# Substitutions in a helical minibinder against 3-isopropylmalate dehydratase

The starting design was a 65-residue minibinder, rich in charged side chains, that could not be placed with confidence on its target, 3-isopropylmalate dehydratase. Every structure and every effect on binding described here came from computation, with nothing measured at the bench.

Target sequence: MKKIEGKVLFLDRSDINTDEIIPARYLTEISKQALKPYLLEDLKLGGFNPKTDIDGKSVVISRRNFGCGSSREHAPWAFEVNGIRAIIAVNFARIFRQNMFNRGMLAVELDEKVIDEIFADFAGRDCDCSIAADTENGGTIRLRSGGTGGLTKTYPFVLNGFRRALVESGGWLGYAEQNY

Starting binder: DRRRREFLERLESLLREHAARQAAAAEEAARRGRGGRSDEDEDEEQNQEMHNALREEVREYKRQQ

Here is the predicted structure of the unmutated complex.
Amino acid sequence: MKKIEGKVLFLDRSDINTDEIIPARYLTEISKQALKPYLLEDLKLGGFNPKTDIDGKSVVISRRNFGCGSSREHAPWAFEVNGIRAIIAVNFARIFRQNMFNRGMLAVELDEKVIDEIFADFAGRDCDCSIAADTENGGTIRLRSGGTGGLTKTYPFVLNGFRRALVESGGWLGYAEQNY
Amino acid sequence: DRRRREFLERLESLLREHAARQAAAAEEAARRGRGGRSDEDEDEEQNQEMHNALREEVREYKRQQ
């Protein structure tokens, strides 16, 4: 698996649903690229401006039940075309998580206490994230806040089986090209 | 190059159909209440169906070389 590196977008709310991720009014779009301007457009979250805060980010960190609501393949598409390659949360709606893996995106579940610590230590800061699947059954997430005296912390995660194969291949399309 | 582009479009279409089937199955399960099958069992079946569909498309594309 290629290492995932980039800046973190913190979305400090549970139950961020698919209507908030990609509004239903855009679901008739055929092209993934056409969805790019509309990611998280309807999310009402204090301190969050989708017009400025998504650009340049590669990793989302959020809380419980990410991607709930109506199942939509467009929701992971909207993240994908904006360069978001991983989402870290306490848990995900099952179909949203599966749709992420289908596109080769990494969905990581961490304990709620760990997520609480991450928000306490890193939210509101310029945060770098590095994710490497450097063991047979998973890997390591590294978070770093910049500046003198900056904080660095690491967190193990689990990724194995077919989901690991999909992430490593870049999704079903890459998997098919590599294996058939 | 046209053949490759058309092939990739067919693969993307299969991905959309797979996602649509997963969404439909989840909505139906929610309406019934979960029966005697786990989420893991459903995921495994759907992944196998997708694997088979992709394999057939790739095999057909290679046969036409």

Each variant was compared with the parent sequence, meaning the best design up to that point. Below, residues numbered up to 65 belong to the binder, and higher numbers belong to the target.

## The start of the first helix

The first variant was Phe7→Tyr. With the starting pose so uncertain, Phe7 had no identifiable partner. The substitution was computed to be strongly favorable, and it was carried forward. Tyr7 formed a hydrogen bond to the target's Glu177. Tyrosine adds a hydroxyl that can donate to a carboxylate, which may have helped settle the pose, although that bond alone hardly explains so large a change.

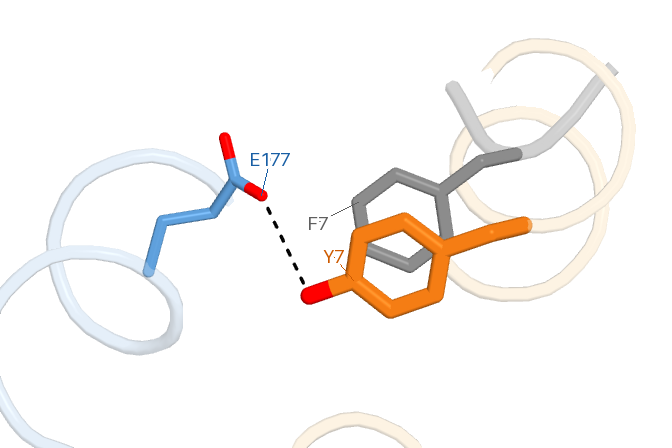
Phe7→Tyr near Glu177, with the old side chain in gray, the new one in orange and the target's residues in blue. Each close-up shows one of several predicted models, with close polar atoms joined by dashes; the text follows the consensus of the predictions, so the two can differ.

## The second helix along the target surface

Glu42→Leu replaced a residue that lay against the target's Arg94 and formed a salt bridge with it. The change was computed to be favorable and joined the parent sequence. Leu42 still rested on Arg94, but the salt bridge was gone, as were the Tyr7 hydrogen bond and a salt bridge from Asp43 to Arg97. These contacts do not explain the gain. Possibly leucine suited the hydrocarbon part of the arginine side chain, or stabilized its own helix.

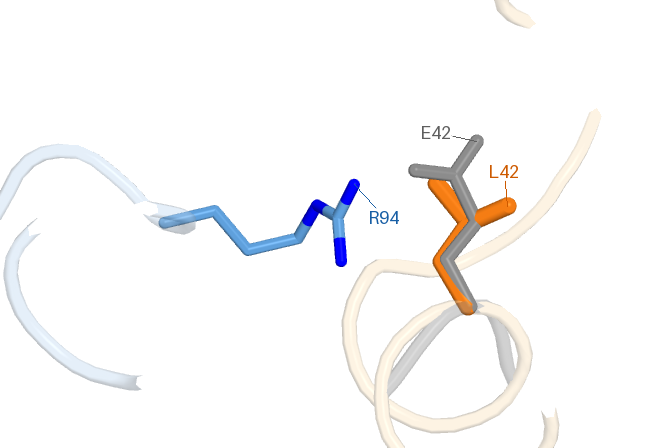
Glu42→Leu beside the target's Arg94.

One turn along, Gln46→Glu altered a side chain that leaned on the target's Gln98. This was computed to be favorable and was kept. Glu46 made a salt bridge with Arg94 and a hydrogen bond to Gln98, while Asp43 gained contact with Gln98 and Tyr7 recovered its bond to Glu177. Glutamate is about the size of glutamine, so the likely benefit was a negative charge within reach of the arginine.

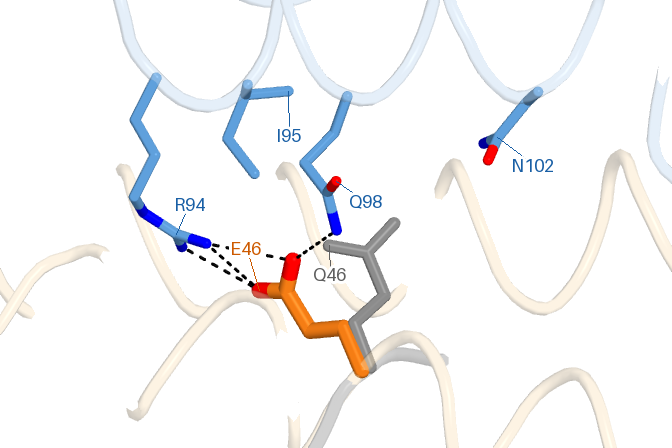
Gln46→Glu with the target's Arg94, Ile95, Gln98 and Asn102.

Next came Met50→Leu + Val58→Thr. Met50 had sat against the target's Trp172, and Val58 against Ala176 and Tyr180. Together they were computed to be favorable, and both entered the parent sequence. Leu50 stayed on Trp172, while Thr58 touched only Tyr180. Tyr7 traded its hydrogen bond for simple contact with Glu177, and Glu12 and Leu15 left Leu173. Leucine, less flexible than methionine, may have fitted the tryptophan at lower cost, but neither substitution was tested alone.

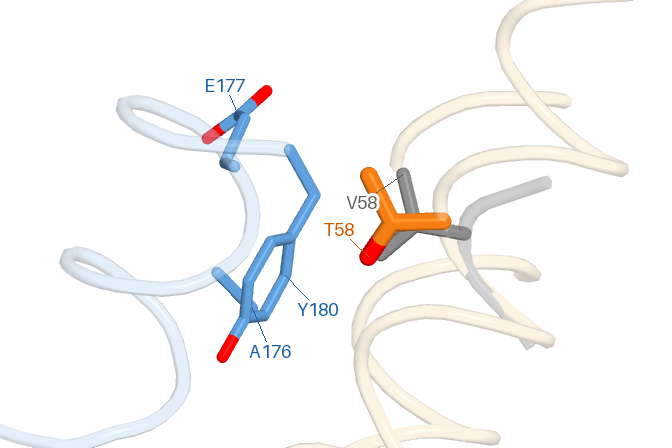
Val58→Thr with the target's Ala176, Glu177 and Tyr180.

Asp43→Lys reversed the charge of a residue that touched Arg94 and Gln98 and formed salt bridges with Arg94 and Arg163. It was computed to be strongly unfavorable and was dropped. Lys43 placed a positive charge close to Arg94. Leu42 lost contact with that arginine, and Glu46 lost both its salt bridge and its hydrogen bond. Repulsion probably disturbed the whole local network.

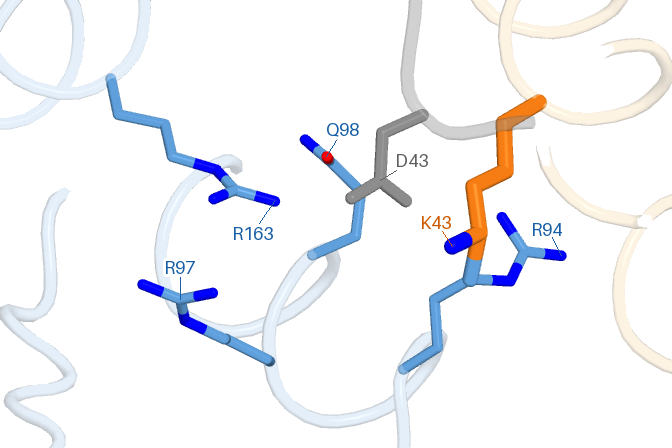
Asp43→Lys among the target's Arg94, Arg97, Gln98 and Arg163.

Farther down the helix, Arg55→Met changed a side chain lying against the target's Tyr180. The computed effect was essentially neutral, so the parent sequence stood. Met55 made the same contact, which suggests that a long chain against the ring mattered more than its charge.

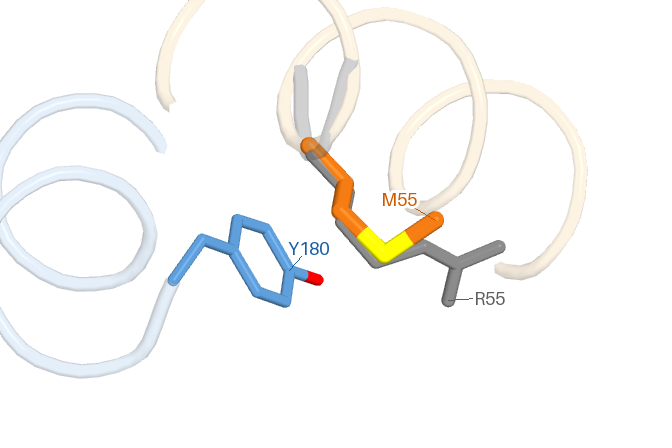
Arg55→Met next to the target's Tyr180.

## The first helix opposite Glu73 and Trp77

Arg16→Lys targeted a residue that formed a salt bridge with the target's Glu73 and rested on Trp77. It was computed to make little difference and was not adopted. Lys16 touched Glu73 without the salt bridge or the tryptophan contact, and Leu8 gained contact with Leu173. Arginine's particular interactions seemed to be dispensable.

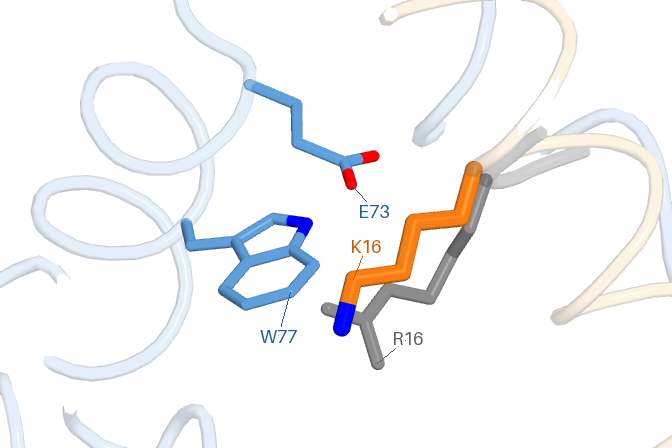
Arg16→Lys with the target's Glu73 and Trp77.

Arg16→Tyr put an aromatic ring in place of that same partner of Glu73 and Trp77. The computed result was about level with the parent sequence, which kept its arginine. Tyr16 retained only the Trp77 contact, while Glu12 reached Leu173 and Asp43 gained a backbone hydrogen bond with Gln98. Position 16 appeared tolerant, since a side chain touching either target residue did about as well.

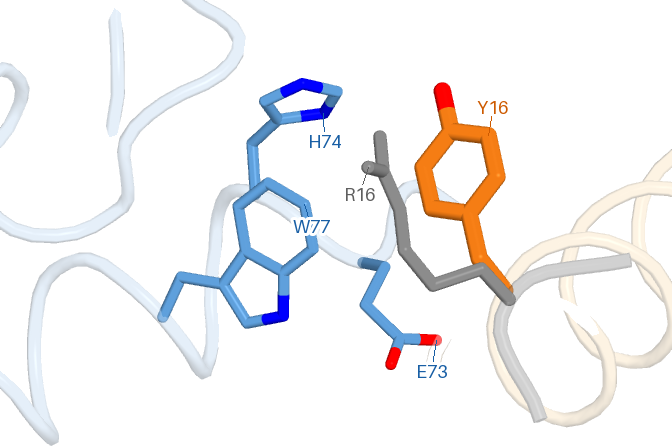
Arg16→Tyr with the target's Glu73, His74 and Trp77.

## Both helices around the surface from Trp172 to Tyr180

In Glu27→Tyr + Thr58→Val, the first position had no lasting contact with the target, and the second, which touched Tyr180, returned to its original residue. The pair was computed to be unfavorable and was set aside. Tyr27 found no steady partner either. Val58 touched Ala176 as well as Tyr180, and Glu12 and Leu15 returned to Leu173, but Lys62 lost its hydrogen bond to the Glu177 backbone. Threonine may have suited this polar neighborhood better, though an indirect cost from Tyr27 could not be excluded.

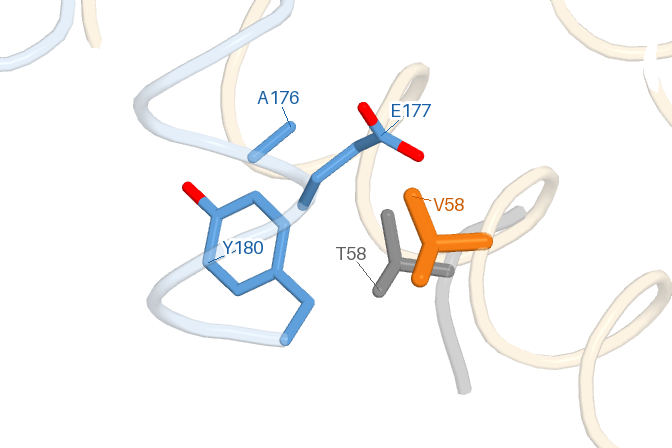
Thr58→Val with the target's Ala176, Glu177 and Tyr180.

Leu11→Val + Glu46→Thr shortened a residue resting on the target's Leu173 and the one bonded to Arg94 and Gln98. The computed effect was strongly unfavorable, and neither was kept. Val11 still reached Leu173, but Thr46 had no steady contact. Tyr7 and Leu8 met Leu173 and Asp39 formed a salt bridge with Arg94, while Leu15, Arg16 and Ala23 lost contact with Asn102, Trp77 and Ser71, respectively. Losing the Glu46 interactions was a plausible cause, although valine may have contributed.

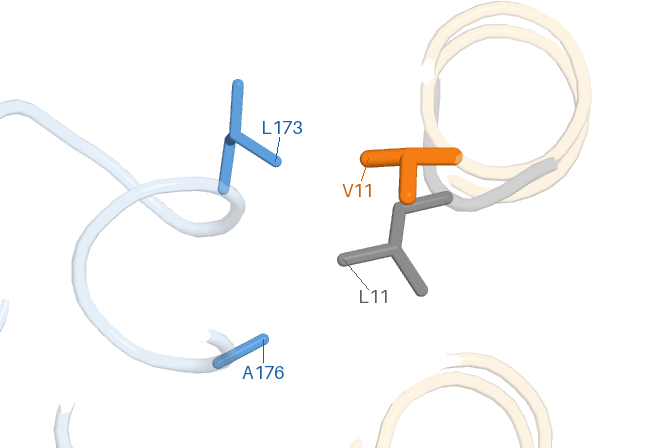
Leu11→Val with the target's Leu173 and Ala176.

His51→Met + Leu54→Ile changed neighbors on the target's aromatic patch. His51 had nestled among Phe162, Trp172 and Tyr175 and hydrogen-bonded to Tyr180, while Leu54 lay on Trp172. This variant was computed to be strongly unfavorable and was discarded. Met51 held on to Phe162 and Trp172 but lost Tyr175 and the hydrogen bond. Ile54 touched Trp172 and Tyr180, and the Lys62 hydrogen bond moved from the backbone of Glu177 to that of Tyr180. Methionine lacks histidine's ring and polar nitrogens, and isoleucine branches closer to the backbone than leucine, so either could have spoiled the fit.

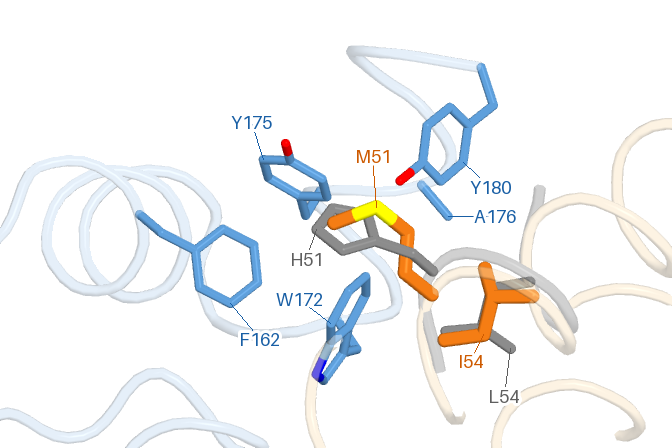
His51→Met + Leu54→Ile with the target's Phe162, Trp172, Tyr175, Ala176 and Tyr180.

Leu11→Phe + Glu27→Leu enlarged the side chain on Leu173 and again changed the position without a steady partner. The combination was computed to be unfavorable, leaving the parent sequence unchanged. Phe11 spread across Trp172, Leu173 and Ala176, while Leu27 stayed clear of the target. Tyr7 moved from Glu177 to Leu173, Leu15 left Asn102, and Glu46 lost its bond to Gln98. The ring may have nudged the binder out of position despite touching more surface, but its effect was not separated from that of Leu27.

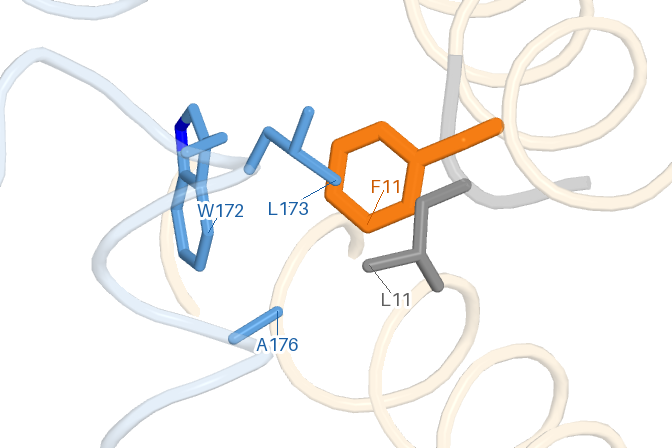
Leu11→Phe with the target's Trp172, Leu173 and Ala176.

Leu54→Val, by itself, shortened the side chain lying on Trp172. It was computed to be strongly unfavorable and was not retained. Like isoleucine, Val54 touched both Trp172 and Tyr180, and Lys62 again bonded to the Tyr180 backbone. Tyr7 lost Glu177, and Glu46 lost its bond to Gln98. Side chains branched at the beta carbon probably fitted poorly here and are less suited to a helix, so Ile54 could have accounted for some or all of the earlier paired loss.

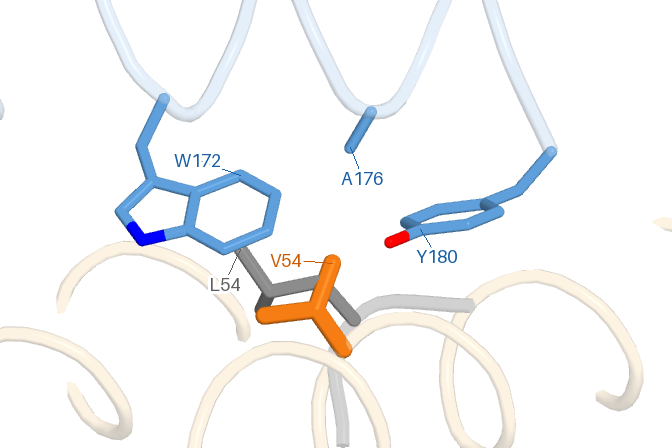
Leu54→Val with the target's Trp172, Ala176 and Tyr180.

## The charged edges of the site

Ala19→Asp + Glu46→Arg added an acid where alanine touched the target's Glu73, and reversed the charge of the partner of Arg94 and Gln98. Together they were computed to be strongly unfavorable, and both were dropped. Asp19 formed a salt bridge with Arg103 but remained against Glu73, and Arg46 had no steady contact. The salt bridges from Arg16 to Glu73 and from Asp43 to Arg163 disappeared, along with the Leu42 contact. Each substitution brought like charges into the same neighborhood, so either may have been responsible.

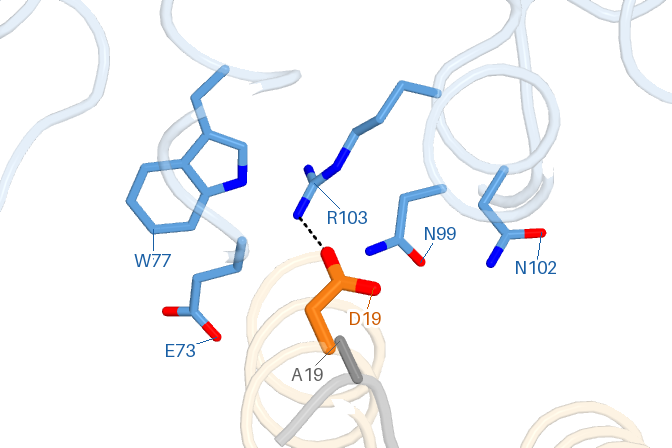
Ala19→Asp with the target's Glu73, Trp77, Asn99, Asn102 and Arg103.

Leu8→Met changed a residue that only grazed the target's Leu173 and Glu177. Its computed effect was negligible, and leucine stayed. Met8 made fuller contact with both, but extra contact at this edge apparently added little.

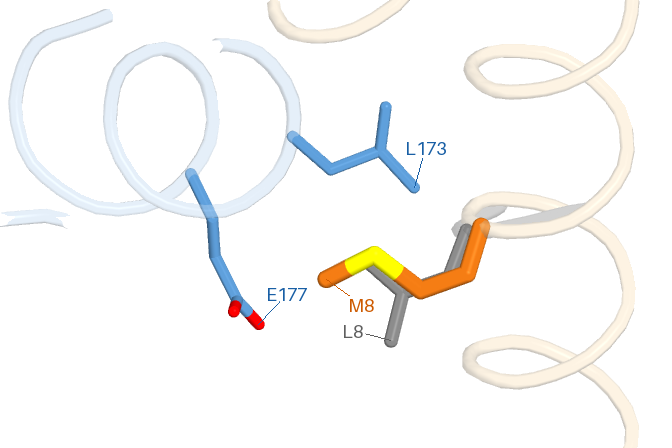
Leu8→Met with the target's Leu173 and Glu177.

## What this target wants from a binder

The best design overall carried Phe7→Tyr + Glu42→Leu + Gln46→Glu + Met50→Leu + Val58→Thr. It had a confidently modelled interface and was computed to be far more favorable than the start.

Final binder: DRRRREYLERLESLLREHAARQAAAAEEAARRGRGGRSDEDLDEEENQELHNALREETREYKRQQ

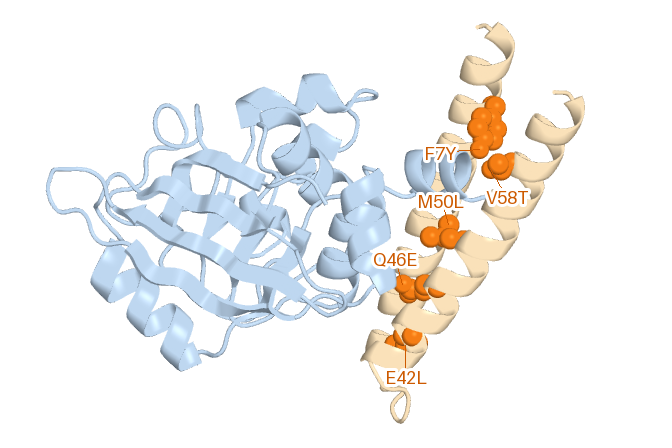
The whole final complex, with the target in pale blue, the binder in pale orange and the side chains that differ from the start as orange spheres.

The predictions favored acidic side chains at binder positions 43 and 46, facing the target's Arg94, Gln98 and Arg163, with leucine at 42 alongside Arg94. On the aromatic patch, they favored leucine at 54 against Trp172. Leu50, His51 and Thr58 also lined that patch, though their support came only from paired substitutions.

On the first helix, the predictions favored tyrosine at 7 near Glu177 and, less certainly, leucine at 11 on Leu173 and alanine at 19 beside Glu73. Positions 8, 16 and 55 tolerated the replacements tried.

They argued against positive charge near Arg94, beta-branched residues at 54 and probably any loss of the acid at 46. Touching more of the target was not enough, as several variants gained local contacts, lost others elsewhere and were computed to be unfavorable.